# An antibody Fv against an N-acetyltransferase domain, mutation by mutation

The binder covers a surface built from a short strand near the target's N-terminus, the exposed face of a helix, and neighbouring loops, with a second helix at the rim. The target is an N-acetyltransferase domain-containing protein from Priestia koreensis, and the binder is an antibody Fv. All structures and outcomes here are computed, with effects on binding inferred from modelled complexes rather than measured.

Target sequence: MQSIHSSLDYFITTDQELFDQSFICDYLHNTSYWAKGRPYDVIQKSIHNSLSFGLFKGSPSNKKQVGFARLVTDQATFAYLADVFVVEVERGQGLGKWMVETVLTHPEISDIKRVMLVTNDAHDLYAQFGFTSLATPEKVMELKRQRP

Starting design: VH: QVQLVQSGGEVKKPGASVKVSCKASGYNILIQPISWVRQAPGQGLEWMGWIKPLIGLTNYEQKFQGRVTMTTDTSTGTAYMELRSLTSDDTAVYYCAREARNYIVYYDGNTLDVWGQGTTVTVSS VL: DIQLTQSPDSLAVSLGERATINCKSSQSLYRSAISKYAIAWYQQKPGQPPKLLIYWASERESGVPDRFSGSGSGTDFTLTISSLQAEDVAVYYCQQYYGYPYTFGGGTKVDIK

The two are predicted to dock like this:
Amino acid sequence: MQSIHSSLDYFITTDQELFDQSFICDYLHNTSYWAKGRPYDVIQKSIHNSLSFGLFKGSPSNKKQVGFARLVTDQATFAYLADVFVVEVERGQGLGKWMVETVLTHPEISDIKRVMLVTNDAHDLYAQFGFTSLATPEKVMELKRQRP
Amino acid sequence: QVQLVQSGGEVKKPGASVKVSCKASGYNILIQPISWVRQAPGQGLEWMGWIKPLIGLTNYEQKFQGRVTMTTDTSTGTAYMELRSLTSDDTAVYYCAREARNYIVYYDGNTLDVWGQGTTVTVSS
Amino acid sequence: DIQLTQSPDSLAVSLGERATINCKSSQSLYRSAISKYAIAWYQQKPGQPPKLLIYWASERESGVPDRFSGSGSGTDFTLTISSLQAEDVAVYYCQQYYGYPYTFGGGTKVDIK
């Protein structure tokens, strides 16, 4: 049994014109463990080139951004879920779970057979959506580069 | 075209259970919540709860908590509602209905835009 | 729980005349995140499931004739059929989706006079 919040003062949107770019950049650059130090121009480019989701409290005319998620995807064969966060003061209300559900049920994504992510500490959240550890991790390779 | 097609009517005795199916076609059942709504003879509509099929998350109306189970079979695109410990007060037409969704801006909670044809459940001694 | 009170319980209207149905909520249905009221109207013809007519108080669902309109604010909402036709004989329900549980009004039966 999962708890349901009675407050409906939040919305999620893919309309990037509504995004608070400085908020997203500040959070990823300064607060996130996975993107700490990431340059603001890199963050902005990643938002623009992804299917990105903003989580907001309030209305479009009087809104405060409180979370973010993005999918790196061709919208056909593959998606990588990245930069998922909800600000600390808004956690514990099921908003992160609602955002992940919204992302995975997006019409351009819902038929994709492979969605991947990397997480240090949210395995239980993503397992609820059917994510598992790689069955054959040795088949996944990466090229790590140093920034010039 | 989008359709929800429900299982046929049933006659049950008090104390039994009933499980009603609701098969989605014309869209991916995983992407929108399914509500269950019942209507007793000559009476209005009563919301029983919903299921979010992707993860099986449910929200049951308090009156049915403990007696109802909503599930989905994602491989067949079919939602189910099981109501246990039936009494004559449970005689009704049971509907499944899809919750509408805006694909640009998402809000928690929405209308019921597509309805199944209904399943008559009669509980008689 | 949010209570919805519909009035009248039944209504007889001559063909071509206006039918007006009221729905009163026990609390405001205003959703600040969308700046709209979370109320819908359904039509249910005999032996059929309900059909969505109006959402967000005043927005017409695709395929619904122009003679159906919704209005209202705060706690008081109205469904209007501007020129009643024979196929409009039905029971009409309001429904709130502001909060859980979703609740419906008691219904208004509309007949030809």

Binder residues are marked HC for heavy chain or LC for light chain, and unmarked residues belong to the target. Numbering runs sequentially along each chain, not by an antibody scheme.

At the start, CDR-H3 lies along the target's strand, Tyr10 to Thr13, and reaches the helix carrying Trp98, Glu101 and Thr105. CDR-H2 meets that helix and Phe129, CDR-H1 extends toward Asp111, and CDR-L1 touches Leu8 and Tyr10. Each candidate is compared with the working design, the best one so far.

## The helix face and the Pro107 loop

What happens with HC Leu54→His/LC Tyr98→Asn? The leucine packs against Leu104, Thr105 and Phe129, while the tyrosine only grazes Leu8.

Prediction: The candidate ranks far lower, and no reliable pose emerges. A polar imidazole may suit this largely hydrophobic patch poorly, but the pair alone cannot show which mutation is responsible.

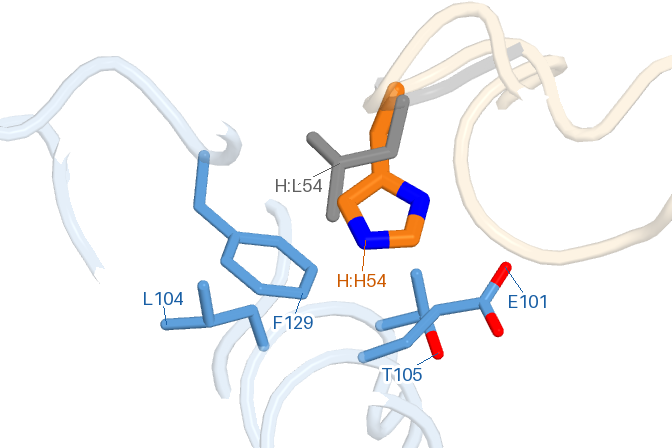
HC Leu54→His laid onto the earlier pose near Glu101, Leu104, Thr105 and Phe129, with the old side chain gray, the new one orange and target residues blue. Only one of the repeated predictions is pictured each time, with dashes for its possible hydrogen bonds; the description keeps to bonds found in a majority of the models.

How does HC Arg101→Leu/HC Asp108→Leu fare? In CDR-H3, the arginine hydrogen-bonds to Thr105 and the aspartate rests against Trp98.

Prediction: It ranks far lower, with no dependable placement of the Fv. Leucine's side chain cannot form hydrogen bonds, so lost polar interactions are a plausible cause at either position.

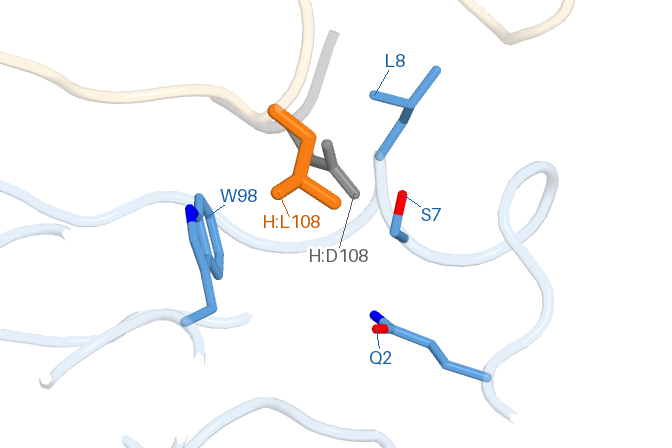
HC Asp108→Leu with target Gln2, Ser7, Leu8 and Trp98.

What about HC Arg101→His/HC Tyr103→Arg? These replace the hydrogen-bond partner of Thr105 and a ring that packs on Pro107.

Prediction: The pair ranks lower, and its pose is uncertain. Histidine may be too short to stand in for arginine, or a charged side chain may cover the proline less well than a ring does.

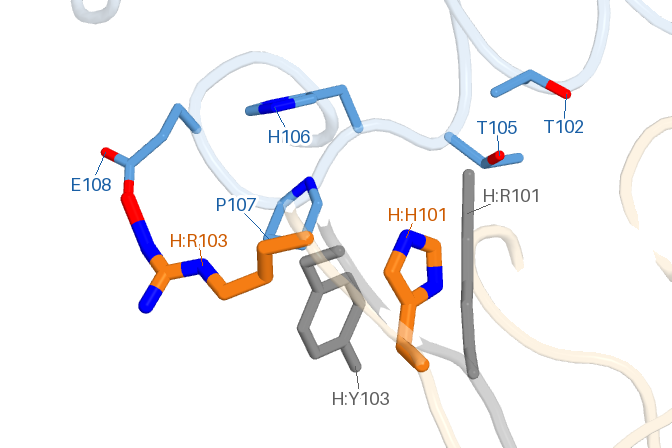
HC Arg101→His/HC Tyr103→Arg with target Thr102, Thr105, His106, Pro107 and Glu108.

Where does HC Ile55→Tyr/LC Arg31→Tyr land? The isoleucine lies against Phe129, and the arginine against Leu8.

Prediction: This candidate ranks far lower. Without a trustworthy pose, there are no new contacts to interpret. A bulky ring could crowd the Phe129 site, though the light-chain mutation could equally be at fault.

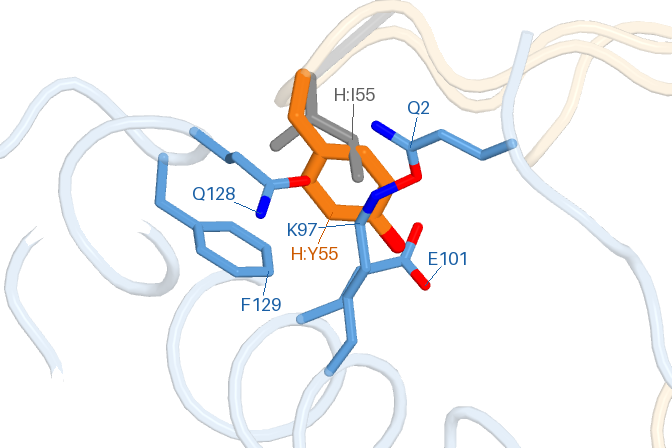
HC Ile55→Tyr laid onto the earlier pose near Gln2, Lys97, Glu101, Gln128 and Phe129.

What follows from HC Thr58→Ile/HC Tyr103→Thr? The CDR-H2 threonine has no lasting contact with the target, and the tyrosine covers Pro107.

Prediction: The ranking is about level, so the starting design stays. HC Ile58 reaches Met1, Gln2 and Ser3, while HC Thr103 still touches Pro107 and bonds to His106 through its backbone. Elsewhere, HC Ile55 and LC Ala33 gain contacts and LC Arg31 leaves Leu8. Extra contacts evidently need not make a better design.

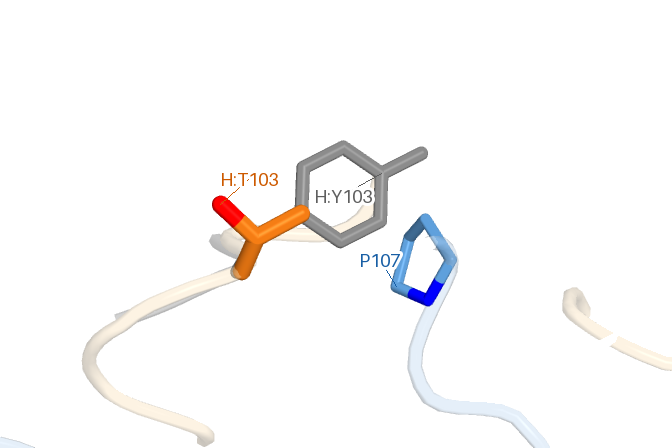
HC Tyr103→Thr beside target Pro107.

What does HC Tyr103→Phe do alone? It removes just the hydroxyl from the ring on Pro107.

Prediction: It ranks higher and becomes the working design. The ring stays on Pro107, HC Arg101 gains a salt bridge to Glu101, and HC Asp108 now touches Ser7. Aromatic rings stack well against proline, and dropping a hydroxyl with no evident partner may let the loop settle more comfortably.

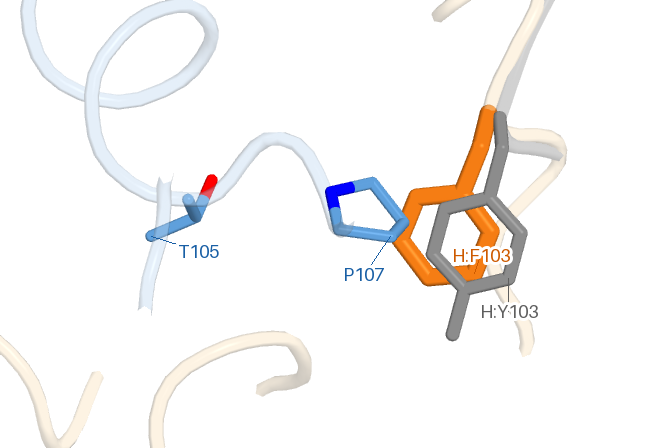
HC Tyr103→Phe with target Thr105 and Pro107.

And HC Leu54→His on its own? In the new working design, the leucine packs on Leu104 and Thr105.

Prediction: The candidate ranks far lower and has no convincing pose. This time the histidine is isolated, so it is sufficient to cause the drop. The likely reason is that this patch prefers an aliphatic side chain to a flat, polar ring.

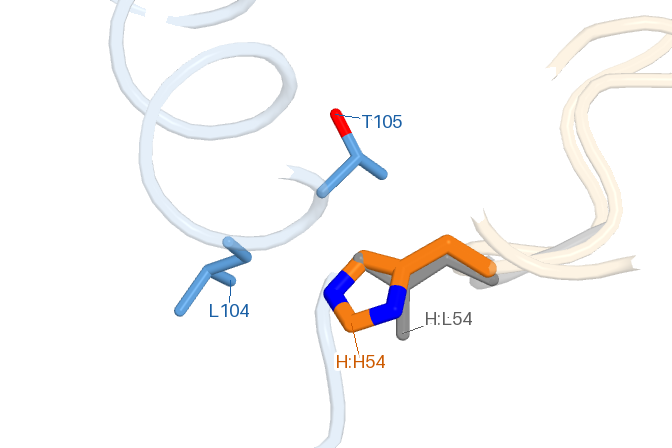
HC Leu54→His laid onto the earlier pose beside Leu104 and Thr105.

## The strand beside CDR-H3

How does the strand respond to HC Ile104→Leu/HC Tyr106→Asn? The isoleucine's backbone bonds to Thr13 and to the backbone of Thr14. The tyrosine pairs backbone to backbone with Ile12 and packs on Ile12 and Thr102.

Prediction: The result ranks far lower, with the Fv's position unresolved. Both new residues favor an extended strand less than those they replace, which may disturb the pairing. Asparagine also gives up nonpolar surface.

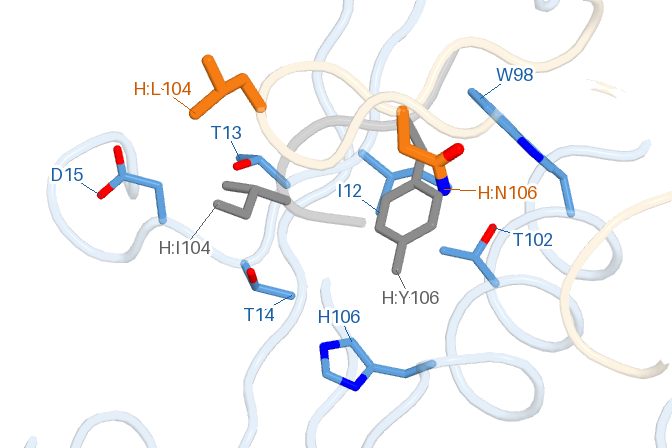
HC Ile104→Leu/HC Tyr106→Asn laid onto the earlier pose near Ile12, Thr13, Thr14, Trp98 and Thr102.

What comes of HC Tyr106→Val/HC Tyr107→Val? The first ring lies on Ile12 and Thr102, and the second on Phe11.

Prediction: This pair ranks higher, and both mutations are carried forward. HC Val106 keeps the backbone bond to Ile12 and the packing on Thr102, while HC Val107 only brushes Tyr10, Phe11 and Trp98. HC Leu54 regains Phe129, HC Asp108 leaves Ser7, and HC Arg101 trades its salt bridge for a bond to the Thr102 backbone.

Since side-chain packing shrinks here, the gain may come from shape. Valine is β-branched and favors the extended backbone that strand pairing needs, although neither mutation is tested separately.

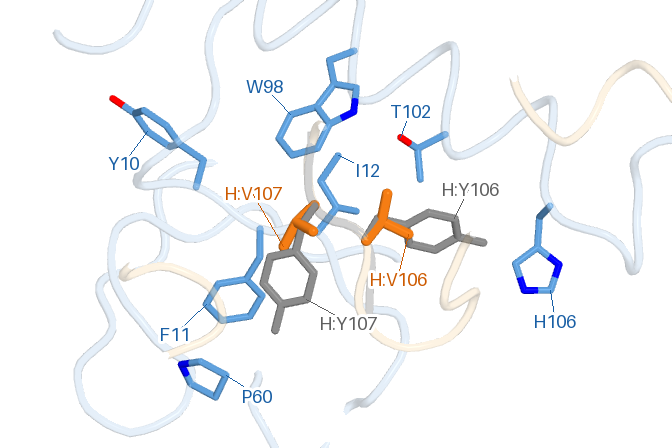
HC Tyr106→Val/HC Tyr107→Val with target Tyr10, Phe11, Ile12, Trp98 and Thr102.

What is the effect of HC Phe103→Trp/HC Ile104→Val? The phenylalanine sits on Pro107, and the isoleucine's backbone holds Thr13 and Thr14.

Prediction: The candidate ranks lower. HC Trp103 spreads over Thr105, His106 and Pro107, but HC Val104 lacks the backbone bond to Thr14. HC Arg101 swaps the Thr102 backbone for Glu101 again, and HC Asp108 returns to Ser7. The larger ring may be nudging the loop away from the strand.

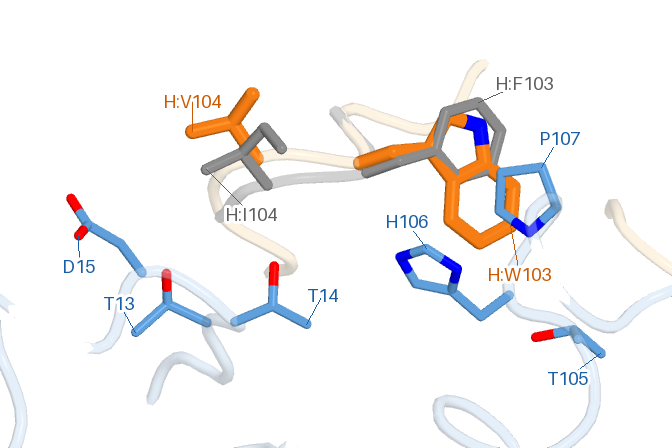
HC Phe103→Trp/HC Ile104→Val with target Thr13, Thr14, Thr105, His106 and Pro107.

## The Ser110 edge and the N-terminal loop

How does HC Leu30→Ile/HC Ile31→Gln play out in CDR-H1? The leucine makes only glancing contact with Thr105 and Ser110, and the isoleucine packs on Thr105.

Prediction: It ranks higher, and the working design takes both mutations. HC Ile30 settles against Ser110. HC Gln31 packs on Pro107 and hydrogen-bonds to Ser110, while HC Asn28 loses a bond to that serine. Glutamine plausibly suits this edge because its methylenes can lie on proline while its amide reaches a polar partner, but the credit belongs to the pair.

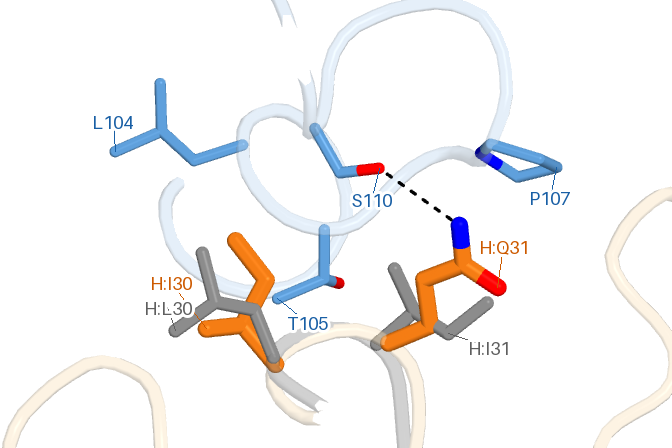
HC Leu30→Ile/HC Ile31→Gln with target Leu104, Thr105, Pro107 and Ser110.

What happens across the interface with HC Asp108→Arg/LC Ala33→Ser? The aspartate now touches His5 and hydrogen-bonds to Ser7, and the alanine nestles against Asp9, Tyr10 and Phe11.

Prediction: The pair ranks far lower. The pose shifts, HC Arg108 finds no stable partner, and LC Ser33 holds only Asp9, through packing and a backbone bond. New contacts form near the target's N-terminus, but HC Gln31 loses Pro107, HC Arg101 loses the Thr102 backbone, and HC Ile104 loses Thr13. Either the charge reversal or a hydroxyl beside the aromatic rings could drive the movement.

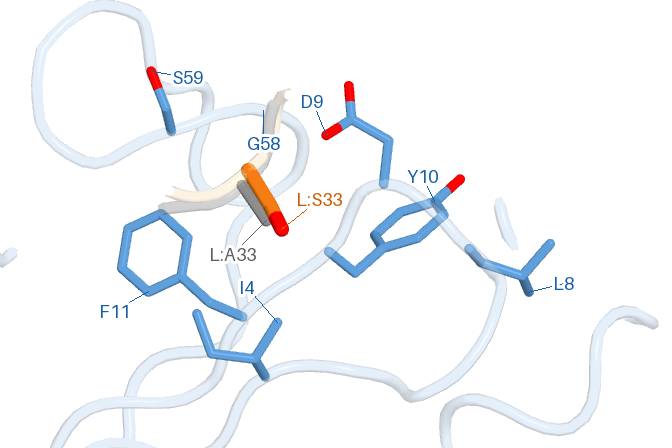
LC Ala33→Ser with target Leu8, Asp9, Tyr10 and Phe11.

## Around Thr14, Thr105 and Phe129

Where does HC Ile55→Thr/HC Ile104→Val leave the design? One isoleucine packs on Phe129, and the other bonds to Thr13 and Thr14 through its backbone.

Prediction: The ranking is essentially unchanged, and neither mutation is kept. HC Thr55 still meets Phe129, HC Val104 preserves the backbone bonds, and HC Arg101 adds packing on Thr105. Both replacements remain β-branched, which may explain the tolerance.

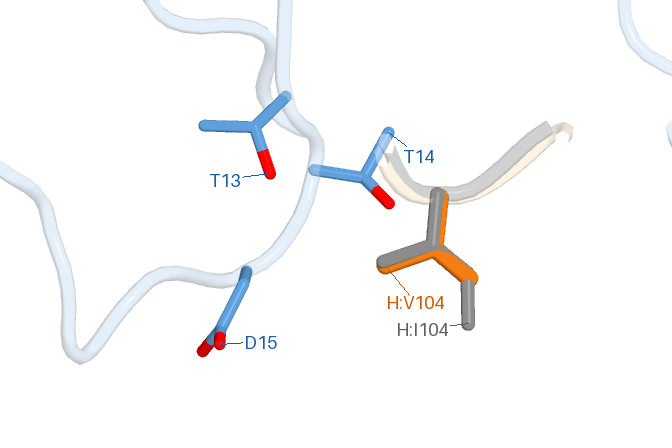
HC Ile104→Val with target Thr13, Thr14 and Asp15.

What about HC Ile104→Val/LC Gly99→Asp? This pairs the same strand-binding position with a CDR-L3 glycine that has no regular target contact.

Prediction: It ranks about the same and is not adopted. The backbone bonds persist, and LC Asp99 stays clear of the target. Valine's tolerance here points toward tryptophan as the problem in the earlier HC Phe103→Trp/HC Ile104→Val candidate, although CDR-H1 has changed since then.

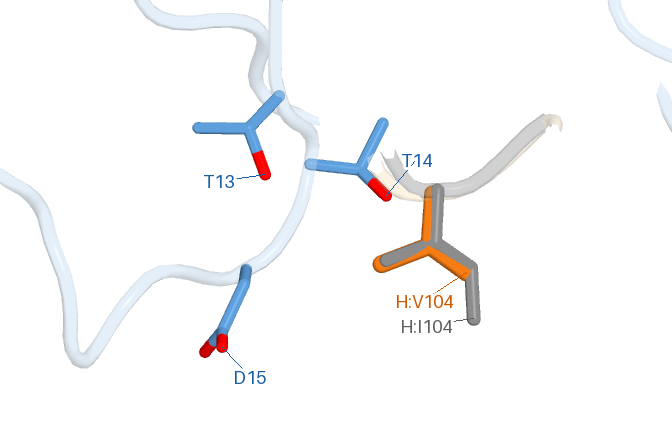
HC Ile104→Val beside target Thr13, Thr14 and Asp15.

How does HC Arg101→Tyr/LC Arg31→Tyr compare? The HC arginine bonds to Thr105 and the Thr102 backbone, while the LC arginine packs on Leu8.

Prediction: This candidate ranks far lower. HC Tyr101 makes no consistent contact, LC Tyr31 still touches Leu8, and LC Ala33 loses Tyr10. The missing hydrogen bonds are a likely cause, since every candidate replacing HC Arg101 ranks lower. However, LC Tyr31 also appears in an earlier steep drop and may share the blame.

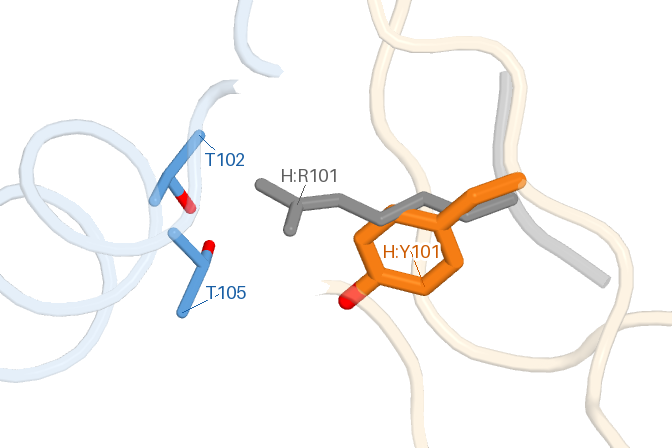
HC Arg101→Tyr with target Thr102 and Thr105.

What results from HC Trp50→Ile/HC Leu54→Trp? The original tryptophan has no sustained target contact, and the leucine touches Glu101, Leu104, Thr105 and Phe129.

Prediction: The design ranks far lower. HC Trp54 retains Glu101, Thr105 and Phe129 but misses Leu104, and HC Ile50 stays off the target. Small gains elsewhere accompany LC Ala33's loss of Phe11. The contacts do not explain so large a drop. The indole may fit badly, or removing HC Trp50 may undermine the antibody's own loops.

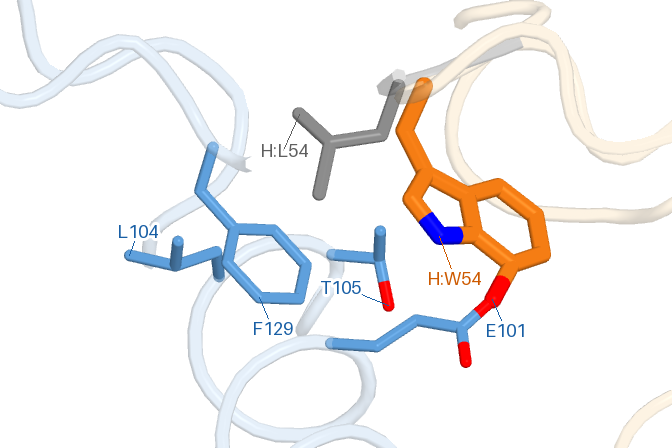
HC Leu54→Trp with target Glu101, Leu104, Thr105 and Phe129.

And HC Leu54→Ile/LC Ser35→Asn? The leucine occupies that same patch, while the serine just skims Ser59.

Prediction: The two designs rank about equally, so the working design stays. HC Ile54 packs on Thr105 and Phe129, and LC Asn35 has no persistent contact. Giving up Glu101 and Leu104 appears to cost little, which suggests that a medium-sized aliphatic side chain matters more than the exact contacts.

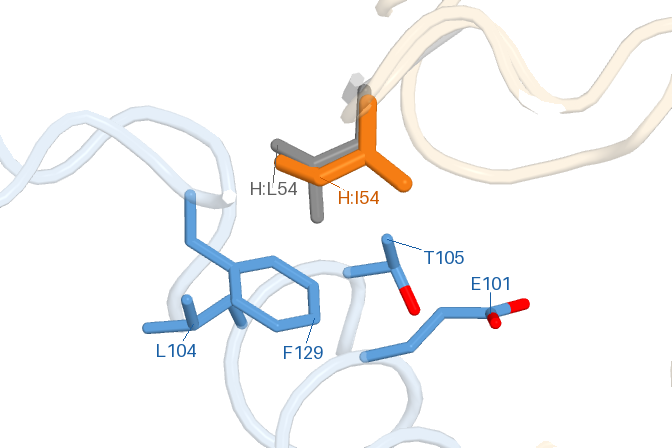
HC Leu54→Ile with target Glu101, Leu104, Thr105 and Phe129.

## The whole interface

The best design carries HC Leu30→Ile/Ile31→Gln/Tyr103→Phe/Tyr106→Val/Tyr107→Val, with the light chain unchanged. It ranks far higher than the start, and its interface is predicted with confidence.

Final design: VH: QVQLVQSGGEVKKPGASVKVSCKASGYNIIQQPISWVRQAPGQGLEWMGWIKPLIGLTNYEQKFQGRVTMTTDTSTGTAYMELRSLTSDDTAVYYCAREARNFIVVVDGNTLDVWGQGTTVTVSS VL: DIQLTQSPDSLAVSLGERATINCKSSQSLYRSAISKYAIAWYQQKPGQPPKLLIYWASERESGVPDRFSGSGSGTDFTLTISSLQAEDVAVYYCQQYYGYPYTFGGGTKVDIK

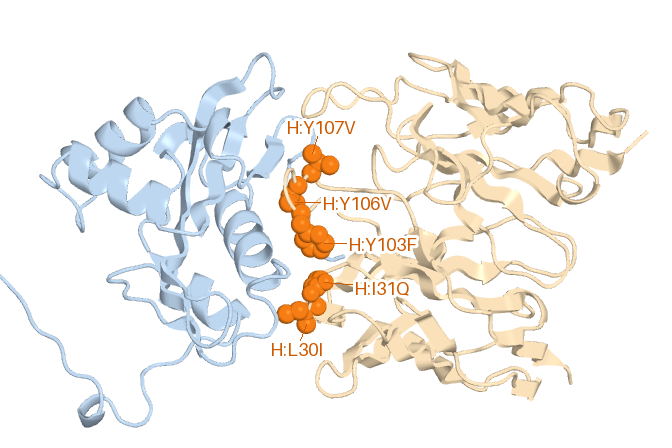
The final complex, with the target pale blue, the binder pale orange and side chains that differ from the start as orange spheres.

Along the target's strand, the predictions favor an extended CDR-H3 whose backbone bonds to Ile12, Thr13 and Thr14. Compact β-branched residues suit it: isoleucine or valine at HC position 104, followed by valines at HC 105 to 107.

On the helix face, they favor leucine or isoleucine at HC 54, isoleucine or threonine at HC 55 against Phe129, and HC Arg101 bonding to Thr102 and Thr105. HC Lys52 supplies a salt bridge to Glu101, though it is never varied. Pro107 is best served by HC Phe103, with HC Ile30 and HC Gln31 engaging the Ser110 edge. At the other end, the preferred design keeps HC Asp108 by Ser7, LC Arg31 on Leu8 and the small LC Ala33 against Tyr10 and Phe11.

The clearest thing to avoid is histidine at HC 54. On evidence from paired mutations, the predictions also disfavor bulky rings at HC 54, HC 55 and LC 31, tryptophan or arginine at HC 103, replacing HC Arg101 or HC Asp108, and residues likely to weaken the strand pairing.